# Reading the interface between a minibinder and peptide deformylase

The target is peptide deformylase from Spirochaetota.

Target sequence: MAVLKMRTYGDPVLRKRAEDVSELNDEILRYIIDLEDTLGKQNGVGLAAPQVGISKRIFVIDLRPSKEDKRIALINPEIIDRSSNVIEREEGCLSVPEVWGSVIRPESIKIKGMLPNGRIVTIRAEGLYARALQHEFDHLEGVLFIDYLSTGELDKNRDLIDQIIDKNRKKLERIQI

Starting minibinder sequence: MKLTVKEMRELLYKYNPEDVKEVIEELGFKYEEGIIDKLSELDLKELVHVYKLFKKNGGKIYL

Computed backbone of the complex, before any changes:
């Protein structure tokens, strides 16, 4: 079990389309365990594999933390239906810390995917659950919530975004070859 | 620690009411007086969990 390093805005892994999982094996199950452990140490409701440097189509959602309300992990997810009605809510992302902005999304969705036990499921979600699922799904497409923000919202957050990029640059300098 | 439905409702009634209202609305419920007594056990668990994250993040929720 490991707590993985969070990747933040400016890291190329966040902009790739994540690879399909071709085989459910011990490596994939280890990634899921590590995602769950990492999310458990963060103050968020979801985490996608690219956010920790794993370019695979996997994410986890933790909205109900008891054993009876198992955290969901989805492999190779596909959004198969979206409500025509939309709702605007403020979003934030562990990969773009301290940046907040309004994002318009379908209020409800159906999402299909594989569970860690290999079973294919279809989940009908609404509200925060649907929003979290869509947010995490976007990570697998290389899409960040800031891509939906107006120029005005981005300008308000420019200094914070620049600080994130600068912190990544300083991390690279500290690694020194 | 596993909380009963009664205990979760007692906690929610002791929490800051404006913050609870905001989290209820974030979850996608229409706020109305008495809603805490109408929510299912699963919805109460989600509300308590998300409320704690909301408070840790200064009134915000990371997705």
């Amino acid at each position: 079990m490991a707590v993985l390093k969070m990747r933040t805005y400016g890291d190329p892994v966040l902009r790739k389309r994540a690879e399909d999982v071709s085989e459910l094996n011990d490596e994939i199950l280890r990634y899921i365990i590590d995602l769950e452990d990492t999310l458990g140490k963060q103050n968020g409701v979801g985490l996608a594999a690219p956010q920790v440097g794993i370019s695979k189509r996997i994410f986890v959602i933790d909205l109900r933390p008891s054993k009876e309300d198992k955290r969901i992990a989805l492999i190779n997810p596909e959004i198969i239906d979206r409500s025509s009605n939309v709702i605007e809510r403020e979003e934030g992302c562990l990969s773009v810390p301290e940046v907040w902005g309004s994002v318009i999304r379908p209020e409800s969705i159906k999402i299909k995917g594989m569970l860690p036990n290999g079973r294919i499921v279809t989940i009908r979600a609404e509200g925060l659950y649907a929003r979290a699922l869509q947010h995490e799904f976007d990570h697998l497409e290389g899409v960040l919530f800031i891509d939906y923000l107006s120029t005005g919202e981005l300008d308000k957050n420019r200094d914070l975004i620049d600080q994130i990029i600068d912190k990544n640059r300083k991390k690279l300098e500290r690694i020194q070859i | 620690m596993k909380l009963t439905v009664k205990e979760m409702r007692e906690l929610l009634y002791k929490y800051n009411p404006e913050d609870v209202k905001e989290v209820i609305e974030e979850l996608g419920f229409k706020y109305e007086e008495g809603i805490i007594d109408k929510l299912s056990e699963l919805d109460l668990k989600e509300l308590v969990h998300v409320y704690k994250l909301f408070k840790k993040n200064g009134g915000k929720i990371y997705l």

All structures here are predicted, and the binding outcomes are computed from them rather than measured.

## The C-terminal loop and helix 3

The first mutant carries Tyr62Ser, and predicted binding drops sharply against the starting design, our initial reference. In the binder's C-terminal loop, Tyr62 rests against target Gly92, Cys93, Leu94 and Trp100 and hydrogen-bonds to the backbones of Val45 and Glu98. The mutant has no reliable pose, probably because serine is too small and polar to cover this patch.

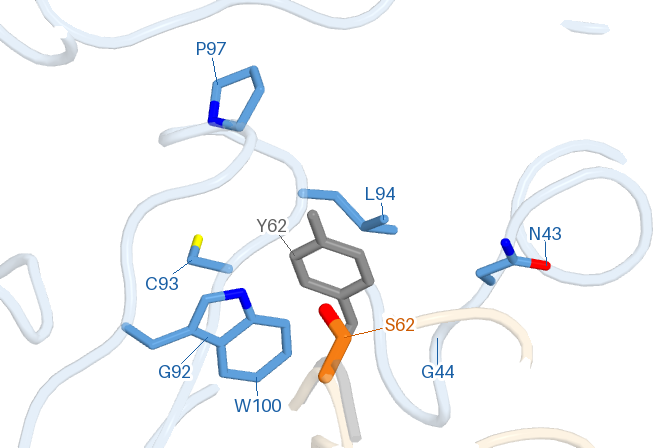
Tyr62Ser near target Cys93, Leu94 and Trp100, with the old side chain gray, the new one orange and target residues blue. Only one of the repeated predictions is pictured each time, with dashes for its possible hydrogen bonds; a bond that most other predictions lack is treated as absent in the text.

Think of His49Arg as a predicted downgrade to binding. From helix 3, binder His49 hydrogen-bonds to the backbone of target Asp62 and lies against target Leu63 and Pro65. Arginine may be too long to do both, though the mutant's placement is uncertain.

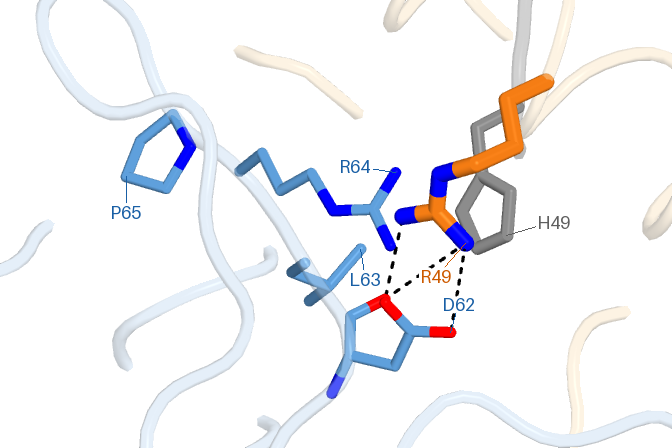
His49Arg beside target Asp62, Leu63 and Pro65.

Leu63Ile is expected to leave the complex about as stable as before, so the reference keeps leucine. At the binder's C-terminus, both isomers contact target Glu91, Arg131, Ala132 and His135 and form a backbone hydrogen bond with Gly92. Isoleucine loses the backbone bond to target Gly46 but gains contact with Val45, apparently an even trade.

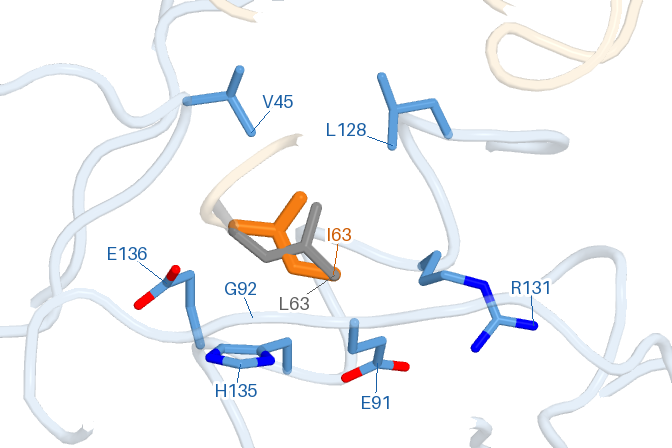
Leu63Ile among target Val45, Glu91, Arg131 and His135.

The binder with Leu53Thr is predicted to bind less avidly than the reference. Leu53, in helix 3, leans on target Asn43. The mutant cannot be placed with confidence, but the shorter threonine plausibly covers less of that residue and suits a helix less well.

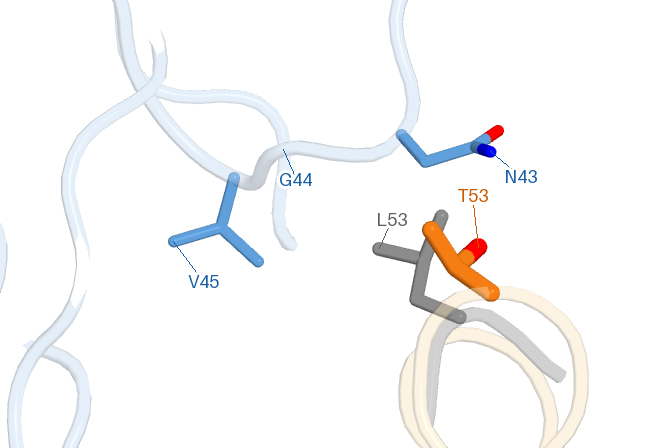
Leu53Thr overlaid on the reference pose, near target Asn43 and Val45.

With Leu63Lys, modelled binding falls steeply. Binder Leu63 normally nestles against target Arg131, Ala132 and His135, and no dependable bound arrangement emerges with lysine. Since isoleucine is tolerated, the site seems to want a nonpolar side chain rather than another positive charge beside Arg131.

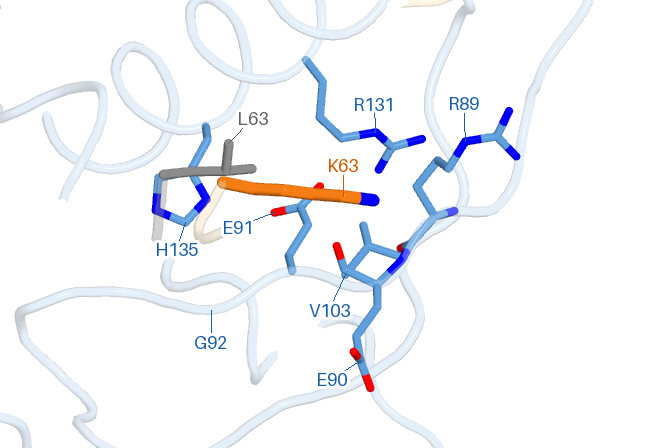
Leu63Lys overlaid on the reference pose, near target Glu91, Arg131 and His135.

Leu53Asn counts as a downgrade in computed binding. Asparagine is close to leucine in size, yet the binder's position against target Asn43 becomes uncertain. This suggests that the contact depends on leucine's nonpolar surface or its preference for helices, even though the partner is polar.

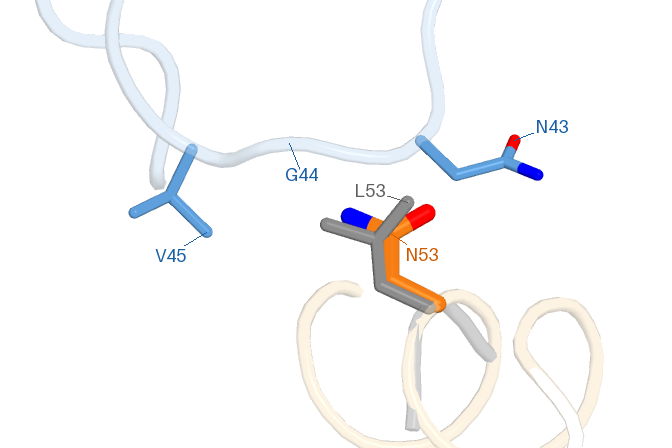
Leu53Asn overlaid on the reference pose, beside target Asn43 and Gly44.

Note that Tyr62Arg is expected to weaken the complex. Arginine offers length and a flat end group, but it would bring charge to the patch around target Leu94 and Trp100 that tyrosine covers. Without a trustworthy pose, that mismatch remains an inference.

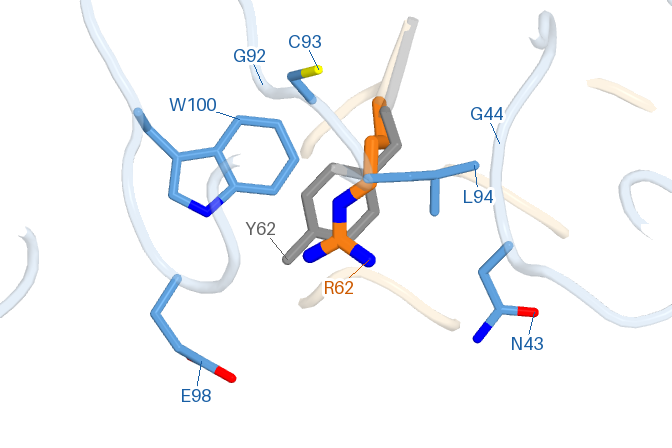
Tyr62Arg near target Leu94, Glu98 and Trp100.

The Tyr62Lys mutant should, by prediction, bind far less avidly than the reference. It finds no well-defined position on the target. A flexible, charged chain is probably a poor replacement for a ring against target Leu94 and Trp100, even with acidic Glu98 nearby.

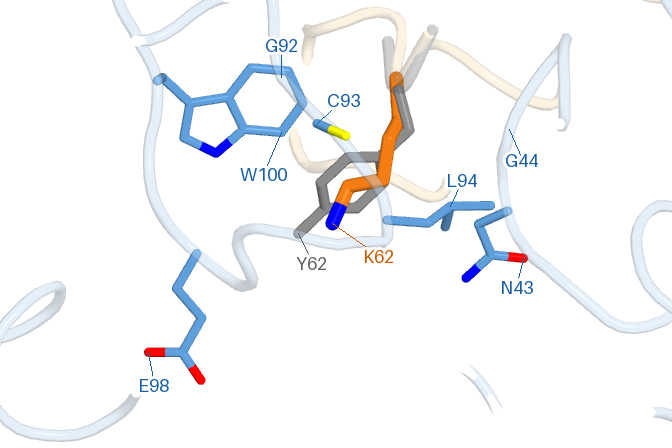
Tyr62Lys beside target Cys93, Leu94, Glu98 and Trp100.

Try Asn57Gln, and predicted binding drops heavily. Binder Asn57, in helix 3, hydrogen-bonds to the backbone of target Asn43. Glutamine keeps the amide but holds it one carbon farther out, which may spoil the geometry; the mutant's pose is too uncertain to confirm this.

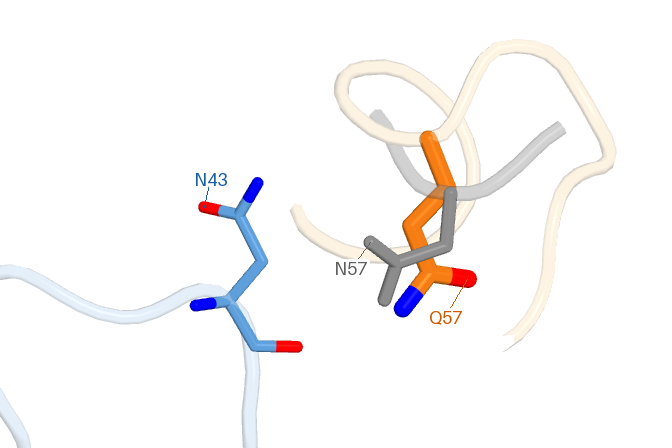
Asn57Gln overlaid on the reference pose, next to target Asn43.

## Around target Trp100, Arg64 and Asn43

Think of Lys60Arg as an upgrade to predicted binding. In the binder's loop, either residue lies against target Glu90 and Trp100 and forms a salt bridge with Glu90, so the contacts alone do not explain the gain. Arginine's flat guanidinium group may fit the carboxylate and the aromatic ring better. This mutant becomes the reference.

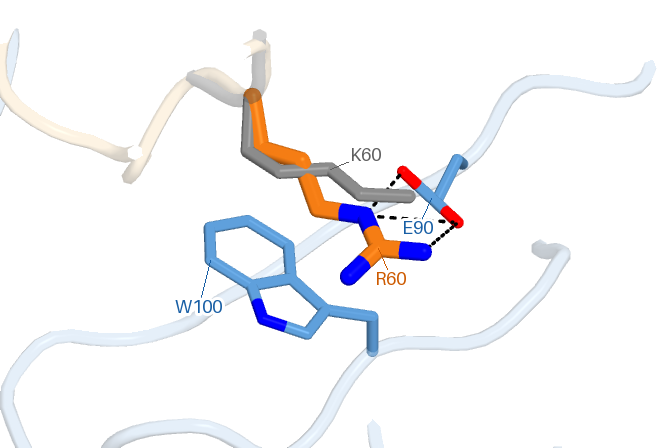
Lys60Arg beside target Glu90 and Trp100.

Tyr62Asn is expected to weaken the new reference's complex greatly. No convincing pose replaces the one in which tyrosine spans target Gly92 to Leu94 and Trp100. Like serine, asparagine probably offers too little nonpolar surface.

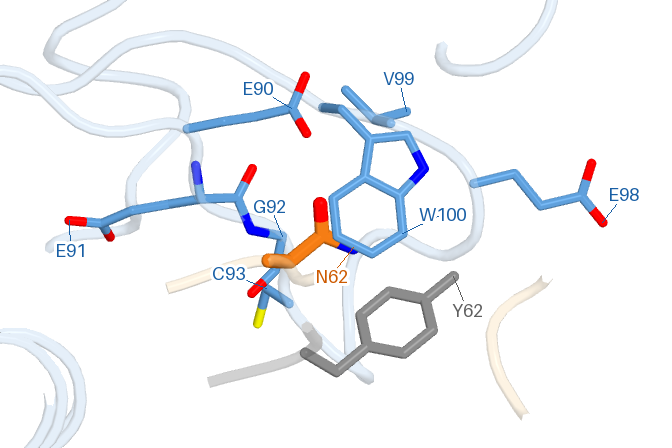
Tyr62Asn overlaid on the reference pose, near target Gly92, Cys93 and Trp100.

The binder with Glu46Phe is predicted to hold the target less tightly than the reference. In helix 3, Glu46 touches target Leu63 and forms a salt bridge with Arg64. Phenylalanine contacts both, plus Pro65, but cannot pair charges. Elsewhere, binder Leu42 and Tyr62 gain contacts, while binder Leu27 and Val50 lose their packing against target Leu128. The losses seem to outweigh the added contact.

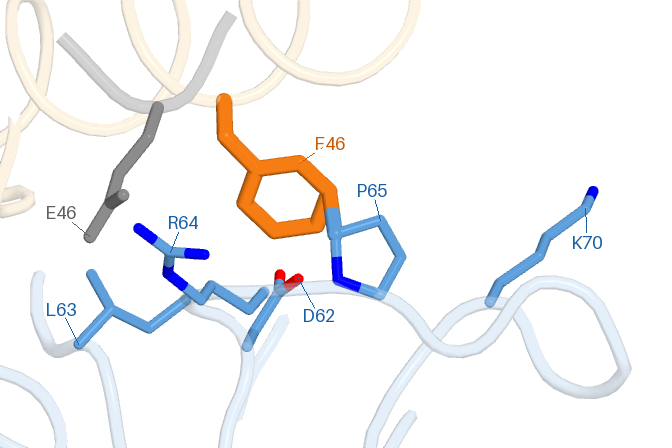
Glu46Phe beside target Leu63, Arg64 and Pro65.

With Leu53Glu, binding drops sharply in the model, and the binder's placement is unresolved. Where leucine covers target Asn43, glutamate would introduce a charge that is probably costly to shield from water.

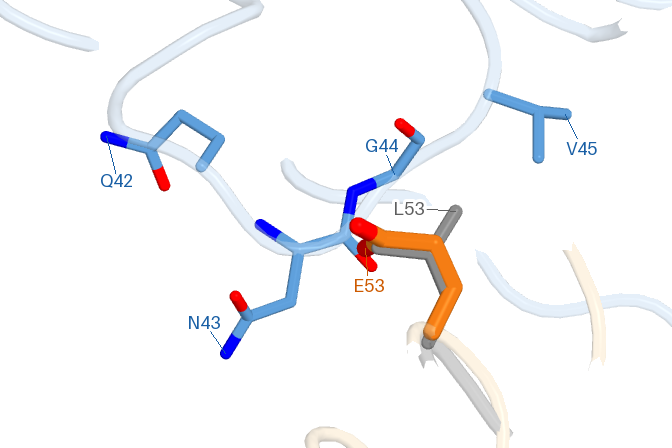
Leu53Glu overlaid on the reference pose, near target Gln42 and Asn43.

Ile61Arg is a major downgrade to predicted binding. In the binder's loop, Ile61 only grazes target Val45, Gly92, Trp100 and Leu128, so its contacts hardly explain the size of the loss. The mutant lacks a credible pose; perhaps a long, charged side chain disturbs the loop in these mostly nonpolar surroundings.

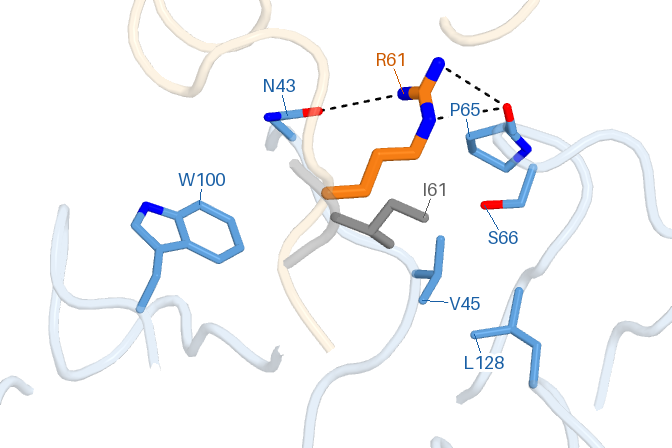
Ile61Arg with target Val45, Trp100 and Leu128.

## The patch at target Cys93 and Leu94

Tyr62Lys, now alongside binder Arg60, is again expected to weaken the complex greatly. This time there is a pose to inspect: lysine keeps the backbone bond to target Val45 and contact with Cys93, Leu94 and Trp100, but loses Gly92 and the Glu98 hydrogen bond. Binder Arg60 also loses its packing against target Glu90. New contacts from binder Asp43 and Ile61 apparently cannot compensate.

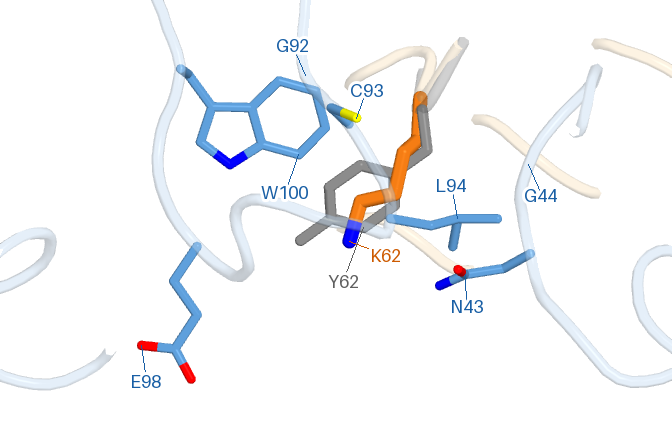
Tyr62Lys near target Gly92, Leu94, Glu98 and Trp100.

The binder with Tyr62Leu is predicted to bind more avidly than the reference. Leucine retains the backbone bond to target Val45 and all of tyrosine's packing partners, and adds target Asn43 and Gly44. Binder Ile61 also settles against target Leu128. The hydrogen bond to target Glu98 disappears, suggesting that a snug nonpolar fit matters more. Tyr62Leu joins Lys60Arg in the reference.

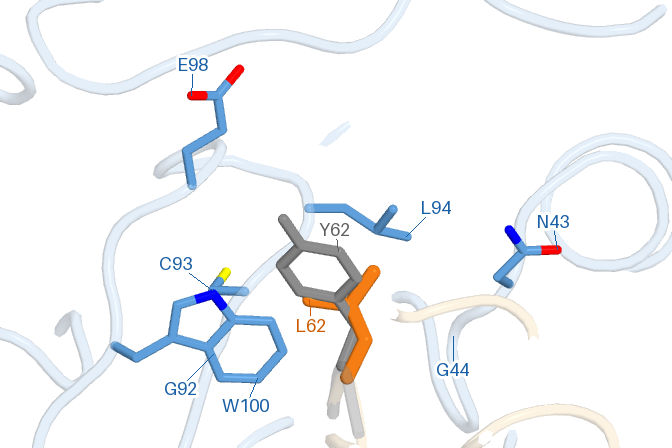
Tyr62Leu among target Asn43, Gly44, Leu94 and Trp100.

Try Leu62Arg, and computed binding falls steeply. Arginine preserves the backbone bond to target Val45 and contact with Gly92 to Leu94 and Trp100, but gives up Asn43 and Gly44. As with lysine, reaching the patch probably does not repay the cost of partly burying a charge.

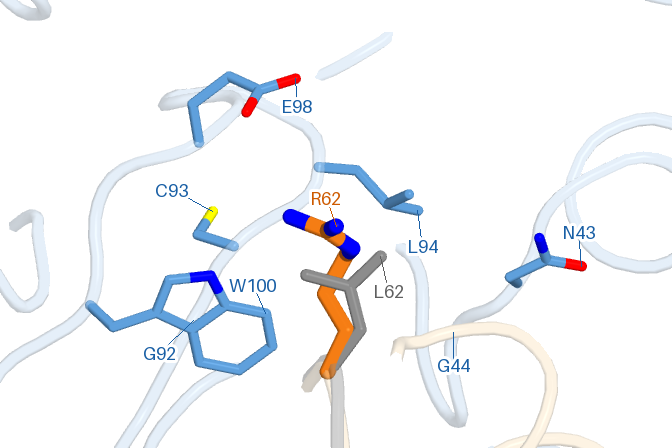
Leu62Arg among target Asn43, Gly44, Cys93 and Trp100.

## Along helix 3

Think of Lys45Glu as a modelled upgrade to binding. In the reference, binder Lys45 only brushes target Lys67, whereas glutamate hydrogen-bonds to target Ser66. Binder Glu46 gains a salt bridge with target Lys70 and binder Leu27 a backbone bond with target Leu128, although binder Leu63 loses its backbone bond to target Gly46. An acidic residue plausibly suits this basic target loop better. The substitution is carried forward.

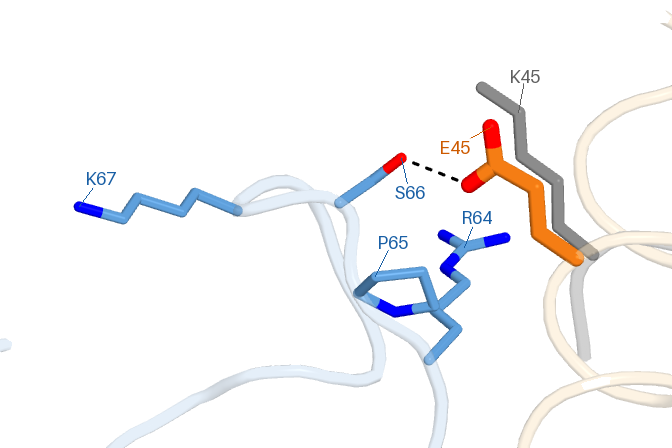
Lys45Glu beside target Arg64, Ser66 and Lys67.

Leu53Tyr is expected to weaken the complex severely. Leucine's contact with target Asn43 gives way to an uncertain pose, possibly because the ring is too bulky. Together with threonine, asparagine and glutamate, tyrosine points to a need for a medium-sized nonpolar side chain here.

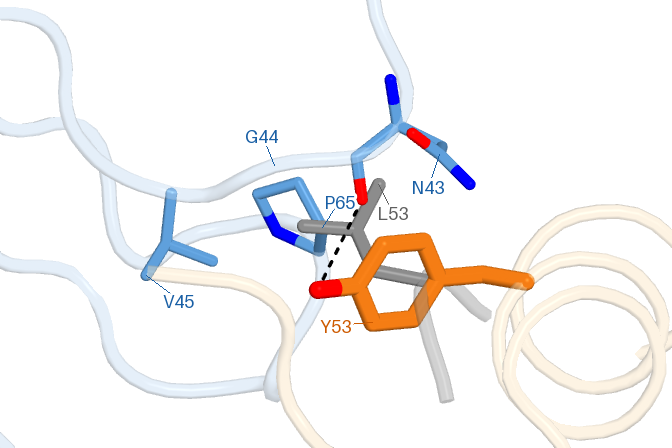
Leu53Tyr near target Asn43, Val45 and Pro65.

## The whole interface

The best design is Lys45Glu + Lys60Arg + Tyr62Leu. Its interface is modelled with confidence, and its predicted binding is far better than that of the starting design.

Its sequence: MKLTVKEMRELLYKYNPEDVKEVIEELGFKYEEGIIDKLSELDLEELVHVYKLFKKNGGRILL

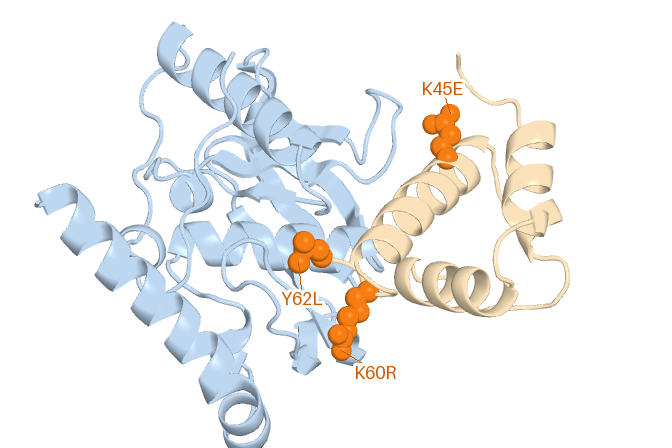
The final complex, with the target pale blue, the binder pale orange and the side chains changed by Lys45Glu + Lys60Arg + Tyr62Leu as orange spheres.

The predictions favor a binder anchored by a largely nonpolar C-terminal loop, with backbone hydrogen bonds to target Val45 and Gly92. Binder position 62 does best with leucine against target Leu94 and Trp100, position 63 accepts leucine or isoleucine, and position 61 prefers isoleucine to arginine. Positive charge is disfavored at all three, as are small polar residues at 62. At position 60, facing target Glu90, arginine is preferred to lysine.

Along helix 3, the predictions favor binder Leu53 and Asn57 against target Asn43, His49 against the backbone of target Asp62, and glutamates at 45 and 46 facing the target's basic loop from Arg64 to Lys70. They argue against polar, charged or bulky replacements at 53, longer side chains at 49 and 57, and trading the charge at 46 for an aromatic ring.